# Worked Problems in Nanobody Design Against a VapC-Family Toxin

The target is a type II toxin-antitoxin system VapC family toxin from Candidatus Woesearchaeota archaeon.

Target sequence: MRYCLDSNVIIDMFRGETAIKAKLESMEHYCITPVVLCELFKGAYAAQGKDEAIKLVEAFLHSAELLEFNEHACRLFGQRYASLKQKGKTTQESDLMIACTALSHNCILVTRNTKDFVNVQGLRVISV

Starting nanobody, numbered sequentially along the chain: EVQLQASGGGFVQPGGSLRLSCAASGYNLSNISVGWFRQAPGKEREFVSAINWYTPEITYYADSVKGRFTISRDNSKNTVYLQMNSLRAEDTATYYCAPYDFFLPPGEKYEYDYWGQGTQVTVSS

Predicted starting complex, target first:
Amino acid sequence: MRYCLDSNVIIDMFRGETAIKAKLESMEHYCITPVVLCELFKGAYAAQGKDEAIKLVEAFLHSAELLEFNEHACRLFGQRYASLKQKGKTTQESDLMIACTALSHNCILVTRNTKDFVNVQGLRVISV
Amino acid sequence: EVQLQASGGGFVQPGGSLRLSCAASGYNLSNISVGWFRQAPGKEREFVSAINWYTPEITYYADSVKGRFTISRDNSKNTVYLQMNSLRAEDTATYYCAPYDFFLPPGEKYEYDYWGQGTQVTVSS
């Protein structure tokens, strides 16, 4: 089973959160989604030390697997979006894209906020 | 909260060199990015340099010190160093080390409460 990291986990790791660092080191291999990578670059290009933050994202990407937002993930997105809307529940679309990419690749999603994903059927989520 | 202590300051002539040290007791500095800051009397504390923990090759320097100062890390001694060369009178300040966030968004300041006393660097003829 592969672990897929949410943006907040990666950012807190860069900040030196000891518990997160120890947890991630125990996972030998981890993945990210294209939406998460977008969020990392968005933060890096806005940082005071932009060039250095960009290099940090690039270095992290070198050690992580970038998952494809493939047709299966897109179909899951449509299905889960319609299901949530029918039940009167909401999830931010970017979070739903992250979730469905992780689902399509049979990953466990790792996040600081499991409640953001509680309504996504079939997704295994753990917090750190 | 991580508490970091700067040391190694002193008096030097213009053009001289000093090496500052940043240490922590009970905490492993290889787990955090560290920044150097300085404050001259009557001025606000300003950023000097930073080194990343995850990718130590990634260092960042204020324009005023680029090319003259070098930040480095020695994990075996649990210490971050600031090698200051070609010192100028305007480098006179109290120097501090603190955790640094390479992803701090524009308009936000990372708040750190444990600046300590710092170490005085005085550059004078």

Every structure and every effect below is computed, the effects by comparing how a structure prediction model rates each interface; nothing here is measured.

## 1. Y54L/D101E/F103L

The first template is the starting nanobody. What happens when Tyr54 in CDR2 becomes Leu, while in CDR3 Asp101 becomes Glu and Phe103 becomes Leu?

The triple mutant shows a large predicted loss, and the template stays. Tyr54 lay against the target's Met13, Phe14, Leu56 and Phe60 and hydrogen-bonded to Ser63. Asp101 formed a salt bridge with Arg15, and Phe103 filled a pocket lined by Ile11, Phe14, Gly43, Ala44, Leu56 and Val57. None of the three new side chains is placed confidently, so the loss can't be assigned to any one of them.

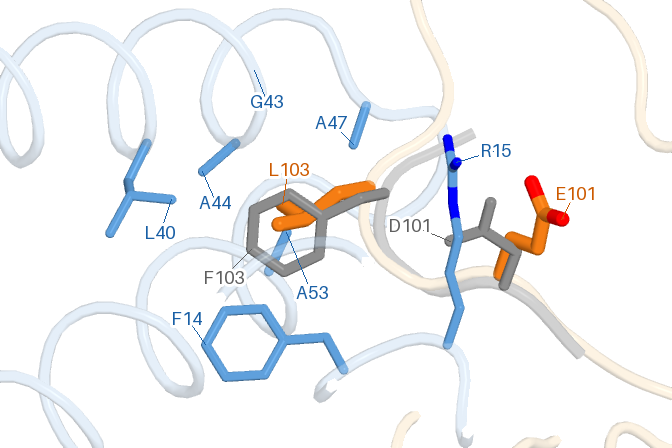
Close-up of F103L and D101E, with the old side chains in gray, the new ones in orange and the target's Phe14, Arg15, Leu40, Gly43, Ala44, Ala47 and Ala53 in blue. Dashes in these pictures mark polar contacts in a single prediction; the description keeps to bonds found in a majority of the models.

## 2. T55Y/L104R/E108Q

How does the starting design respond to T55Y in CDR2 together with L104R and E108Q in CDR3?

This mutant outperforms the template in silico and replaces it, carrying all three substitutions forward. Thr55 touched only Ala59 of the target; Tyr55 reaches Leu56 as well, and its side chain hydrogen-bonds to the backbone of Phe60. Arg104 pairs backbone to backbone with Gln48, where Leu104 made only slight contact. Gln108 has no lasting contact, but binder Tyr110 now bonds to Gln48. The larger, aromatic Tyr55 may help, though the three effects aren't separated.

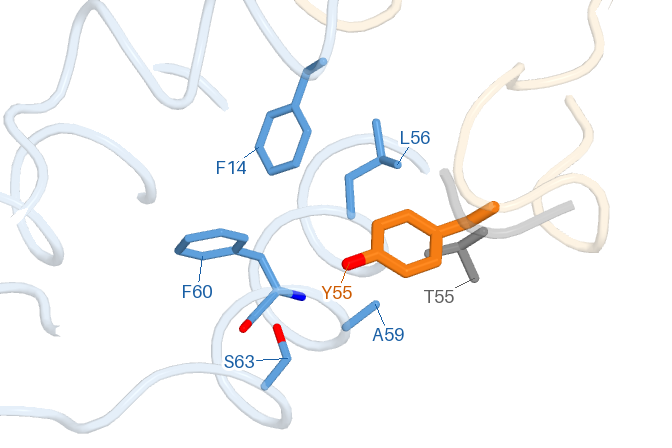
Close-up of T55Y beside the target's Phe14, Leu56, Ala59, Phe60 and Ser63.

## 3. P105F/Y110F

Two CDR3 positions change to Phe: P105F and Y110F. Is the new template improved?

No: the double mutant is expected to be a weaker binder, so neither substitution is kept. Pro105 only grazed the target's Ala46, Ala47 and Gln48, and Phe105 does little more. Tyr110 had hydrogen-bonded to Gln48; Phe110, which lacks the hydroxyl, has no steady contact. That lost bond may contribute, but the pair doesn't show which substitution matters.

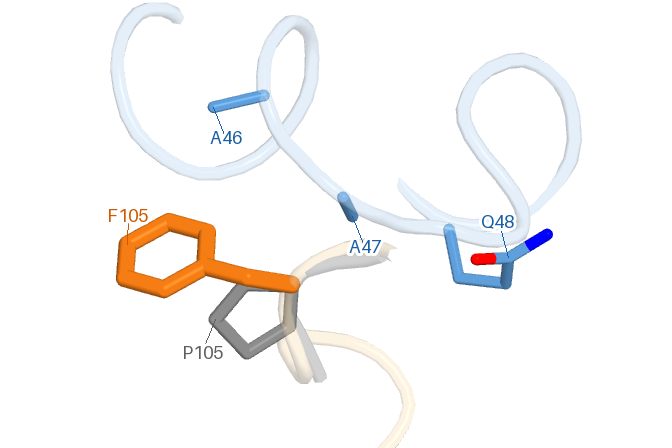
Close-up of P105F beside the target's Ala46, Ala47 and Gln48.

## 4. P106A/Y110E

Position 110 changes again, this time to Glu, alongside P106A in the same loop. What is the result?

The pair gives a predicted gain, and both substitutions enter the template. Pro106 had rested against the target's Gln48. Ala106 instead forms a backbone-to-backbone hydrogen bond with Ala46, and the backbone of neighboring Gly107 bonds to Gln48. Glu110 loses Tyr110's bond to Gln48, so that bond is evidently not essential here. The new backbone bonds may underlie the gain, but this mutant alone can't divide the credit.

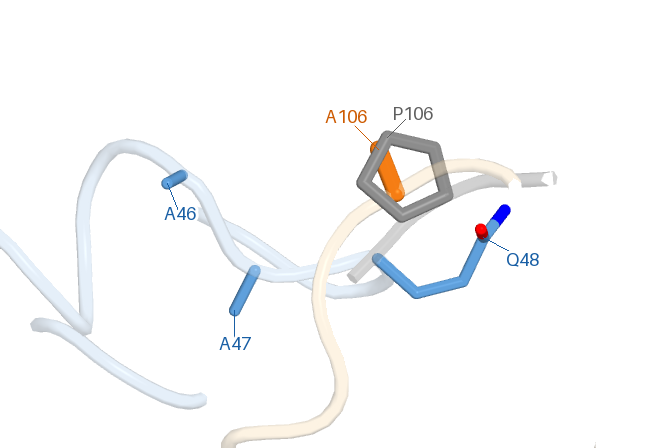
Close-up of P106A beside the target's Ala46, Ala47 and Gln48.

## 5. Q108E

Does it matter whether CDR3 position 108 is neutral Gln or negatively charged Glu?

Hardly: the mutant is computed to be about level with the template, which keeps Gln108. Neither side chain has a steady contact with the target, which fits the flat result. The backbone bond from Gly107 to the target's Gln48 does disappear, however, so losing it need not be costly by itself.

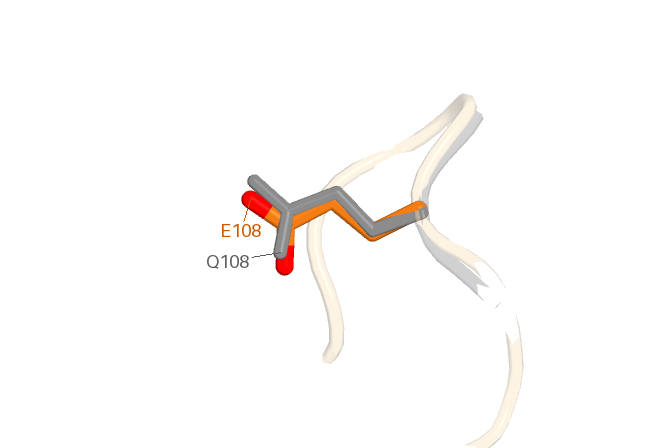
Close-up of Q108E, where no target residue is close enough to be drawn.

## 6. G107S

What if Gly107, in CDR3, gains a small polar side chain as Ser?

The substitution is computed to be unfavorable, and Gly107 stays. The backbone of Gly107 had hydrogen-bonded to the target's Gln48, while Ser107 has no steady contact. Since the previous mutant lost the same bond at no clear cost, the bond alone doesn't explain this loss. Gly is the most flexible residue, and the loop may depend on that.

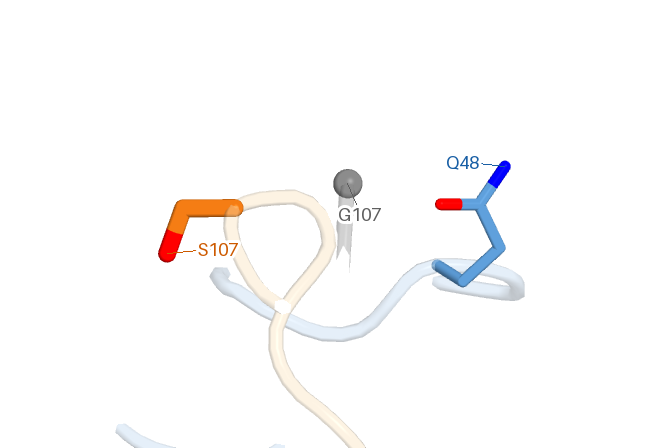
Close-up of G107S beside the target's Gln48.

## 7. A106P

Ala106 arrived together with Y110E. What does returning it alone to Pro reveal?

A large predicted loss follows, so the template retains Ala106. Pro106 again lies against the target's Gln48, but the backbone bond to Ala46 is gone, as is Gly107's to Gln48. New contacts between the binder's Ser30 and Asn31 and the target's Lys21 don't compensate. Pro's rigid ring probably suits this stretch of loop poorly. With position 106 now isolated, P106A looks important to the earlier gain.

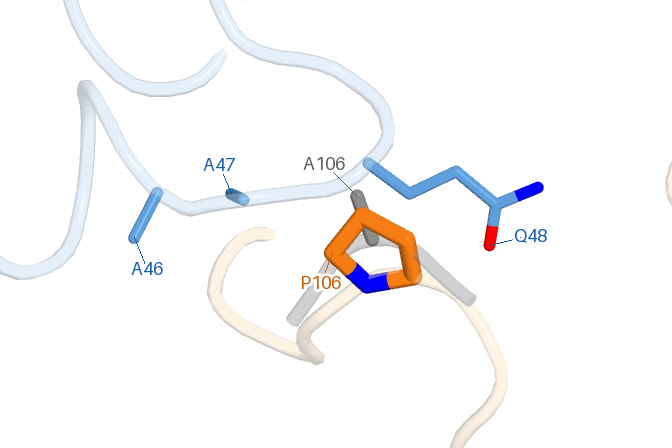
Close-up of A106P beside the target's Ala46, Ala47 and Gln48.

## 8. Y54D

Tyr54, in CDR2, is replaced alone by Asp. Can a small, charged side chain serve here?

The mutant underperforms the template in silico and is dropped. In this template Tyr54 leans on the target's Met13, whereas Asp54 holds no steady contact. Nearby, Asn52 and Tyr55 both lose their contact with Leu56. A negative charge is a poor match for a nonpolar surface, which is a likely reason for the loss.

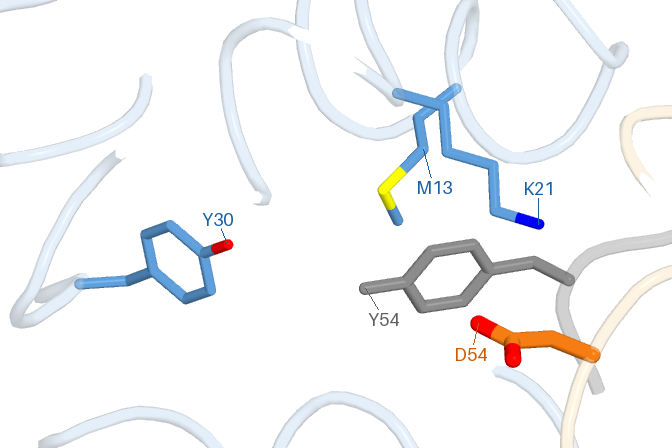
Close-up of Y54D beside the target's Met13, Lys21 and Tyr30.

## 9. Y55V

Would CDR2 position 55 do better with Val, which is smaller than Tyr and has no hydroxyl?

Yes, by prediction: the mutant is expected to be a stronger binder, and Val55 joins the template. This is so even though Tyr55 touched the target's Leu56 and Ala59 and bonded to the backbone of Phe60, while Val55 only brushes the first two. Its neighbor Tyr54 regains contact with Phe14 and Leu56, and Asn31 settles against Lys21. The smaller side chain may leave Tyr54 more room.

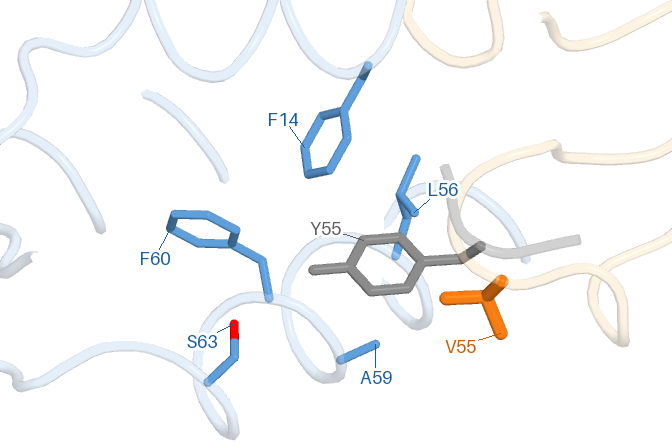
Close-up of Y55V beside the target's Phe14, Leu56, Ala59, Phe60 and Ser63.

## 10. A106W

If Ala106 in CDR3 tolerates Pro badly, how does it take to a large aromatic, Trp?

A106W brings a predicted loss, and Ala106 remains. Trp106 keeps the backbone bond to the target's Ala46 and even adds contact with Gln48, so the listed contacts don't explain the result. Sheer bulk may be the problem.

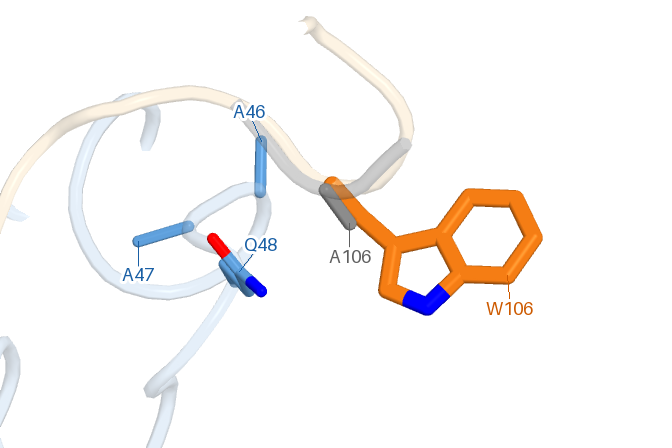
Close-up of A106W beside the target's Ala46, Ala47 and Gln48.

## 11. F102Q

Phe102 sits early in CDR3. Can polar Gln take its place?

The predicted loss is large, and the template is unchanged. Phe102 lay against the target's Glu52; Gln102 shifts to Leu56. The damage spreads to Tyr60, which loses its contacts with Gln48, and to Phe103, which loses Leu56. An aromatic side chain at 102 may help hold these neighbors in place.

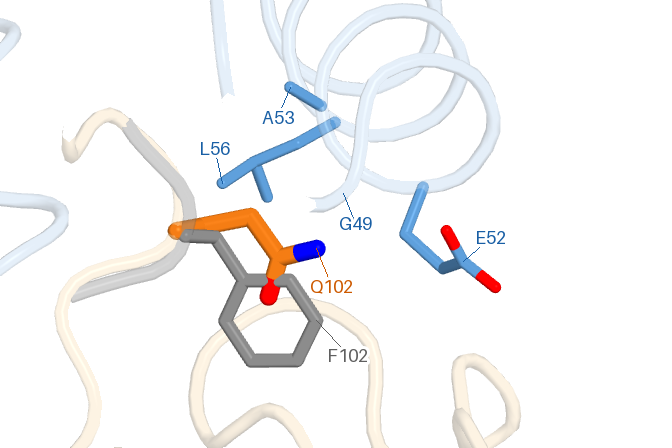
Close-up of F102Q beside the target's Gly49, Glu52, Ala53 and Leu56.

## 12. N31D/V55N/R104L

Three substitutions arrive together: N31D in CDR1, V55N in CDR2 and R104L in CDR3. Do they help?

Together they are computed to be unfavorable, and none is adopted. Asp31 exchanges Asn31's hydrogen bond to the target's Lys21 for a salt bridge, a sensible pairing of opposite charges. Asn55 keeps only a faint touch on Ala59, losing Leu56. Leu104 retains the backbone pairing with Gln48 and adds side-chain contact. Polar Asn55 beside nonpolar residues is one plausible weakness, but the trio hides each share.

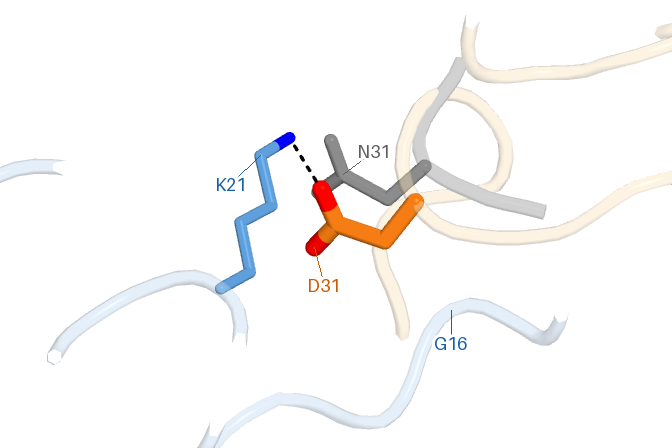
Close-up of N31D beside the target's Gly16 and Lys21.

## 13. Y54F/R104D/G107S

Y54F in CDR2 removes a single hydroxyl. What happens when it is joined by R104D and G107S in CDR3?

The mutant falls far below the template in silico and is rejected. Tyr54 had contacted the target's Met13, Phe14, Leu56 and Phe60 and bonded to Ser63, a bond Phe cannot make. The backbones of Arg104 and Gly107 had both bonded to Gln48. No new side chain is confidently placed. G107S was unfavorable alone, but the remaining loss can't be divided.

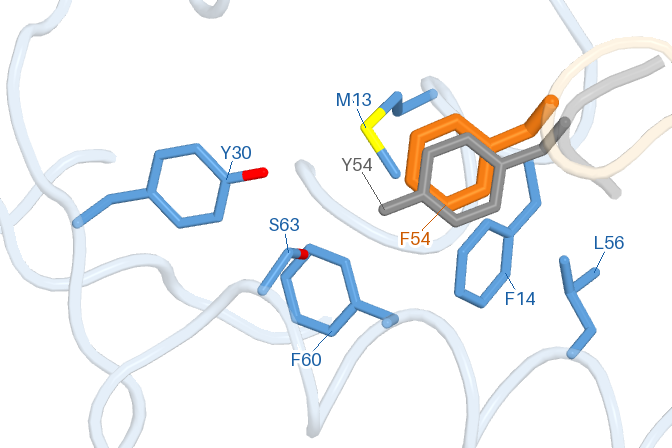
Close-up of Y54F beside the target's Met13, Phe14, Tyr30, Leu56, Phe60 and Ser63.

## 14. D101E

Asp and Glu carry the same charge. Are they interchangeable at CDR3 position 101?

Not by prediction: the mutant is expected to be a weaker binder, and Asp101 stays. Glu101 preserves the salt bridge with the target's Arg15 but loses the closer packing against it. The extra length of Glu may fit less well.

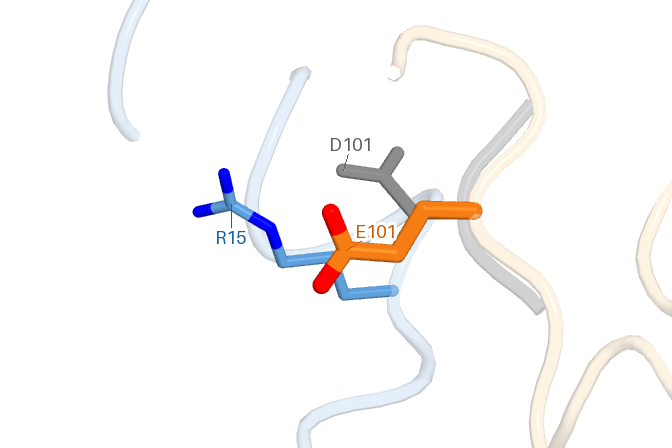
Close-up of D101E beside the target's Arg15.

## 15. R104Y

Arg104, in CDR3, meets the target through its backbone. Does its side chain matter, if Tyr replaces it?

It appears to, since R104Y yields a predicted loss and is not kept. The backbone pairing with the target's Gln48 survives intact, so the contacts leave the preference for Arg unexplained.

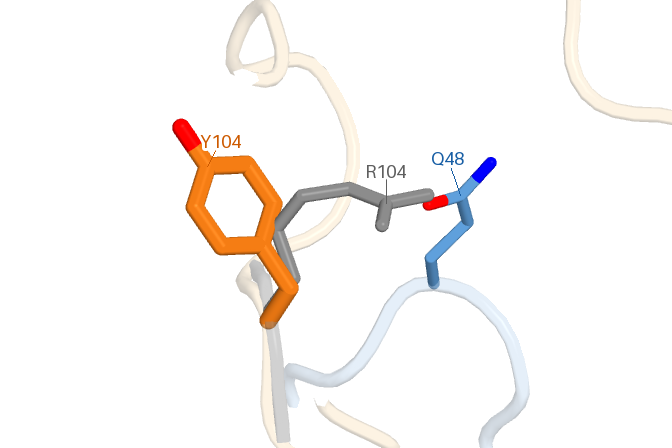
Close-up of R104Y beside the target's Gln48.

## 16. N31K/D101E

D101E returns, now with N31K in CDR1. How does the pair fare?

Its predicted loss is large, greater than that of D101E alone, and the template stands. Asn31 had bonded to the target's Lys21 and lain against it. Lys31 remains there, bonding through its backbone, and gains a salt bridge with the target's Glu25. Glu101 keeps both its contact and its salt bridge with Arg15. Two positive charges close together, Lys31 and Lys21, probably repel.

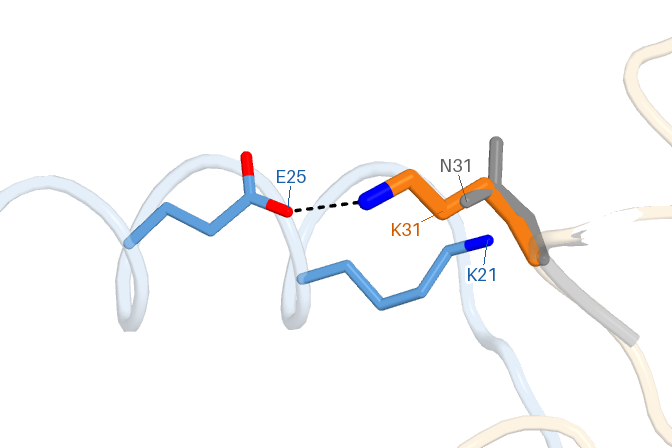
Close-up of N31K beside the target's Lys21 and Glu25.

## 17. Y27E/W53F/Y54R

Finally, Y27E in CDR1 is combined with W53F and Y54R in CDR2. Can the template absorb all three?

It can't: the triple mutant is computed to be strongly unfavorable. Tyr27's bond to the backbone of the target's Gly16 gives way to a glancing touch on Thr18. Phe53 still meets Met13 and Phe14 but loses Trp53's bonds to their backbone and its contact with Lys21. Arg54 keeps only Met13 of Tyr54's contacts. Losing aromatic and hydrogen-bonding groups probably hurts, in proportions unknown.

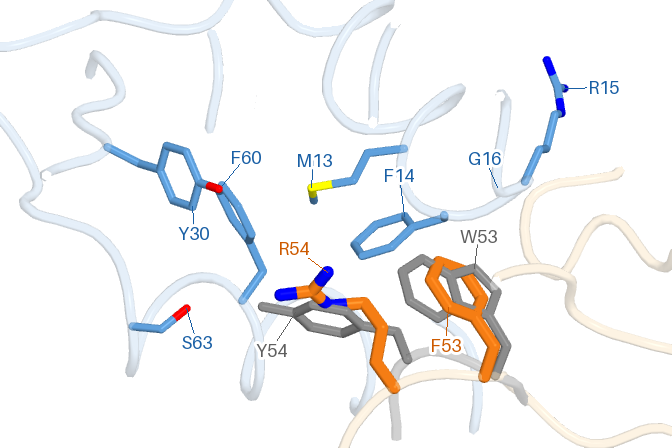
Close-up of W53F and Y54R beside the target's Met13, Phe14, Arg15, Gly16, Tyr30, Phe60 and Ser63.

## The final design

The best design overall is the Y55V mutant, which carries T55V, L104R, P106A, E108Q and Y110E relative to the start. Its predicted advantage over the starting nanobody is large, though its modelled interface is only moderately confident.

Final nanobody: EVQLQASGGGFVQPGGSLRLSCAASGYNLSNISVGWFRQAPGKEREFVSAINWYVPEITYYADSVKGRFTISRDNSKNTVYLQMNSLRAEDTATYYCAPYDFFRPAGQKEEYDYWGQGTQVTVSS

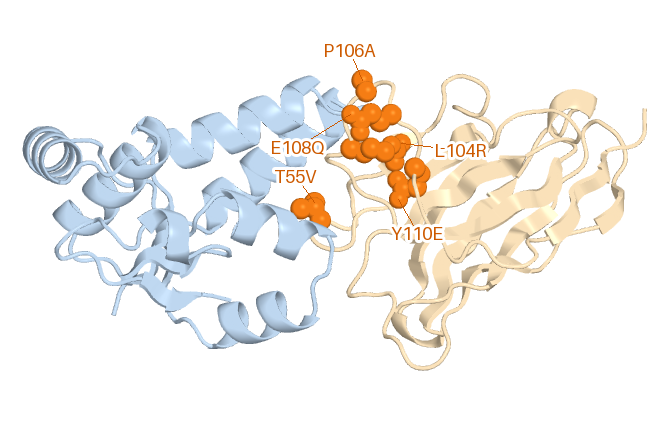
The whole final complex, with the target in pale blue, the binder in pale orange and the side chains that differ from the start as orange spheres.

## What the predictions favor at this site

The predictions favor an aromatic core on the binder. Tyr54 suits the target's nonpolar patch of Met13, Phe14, Leu56 and Phe60, with a hydroxyl for Ser63; Asp fails there alone, and Leu, Phe and Arg fail in combinations. Phe102 should stay aromatic rather than become Gln. Trp53 and Phe103 also look valuable, though they were only changed alongside others.

Beside that core, position 55 favors small, nonpolar Val over Tyr. Asp101 is preferred to Glu opposite Arg15. Near Lys21, Asn31 serves well, and added positive charge is best avoided.

Along Ala46 and Gln48, the CDR3 backbone does much of the work. The predictions favor Ala at 106, not Pro or bulky Trp, and Gly at 107. Arg104 is favored for reasons the contacts don't show, while position 108 accepts Gln or Glu equally.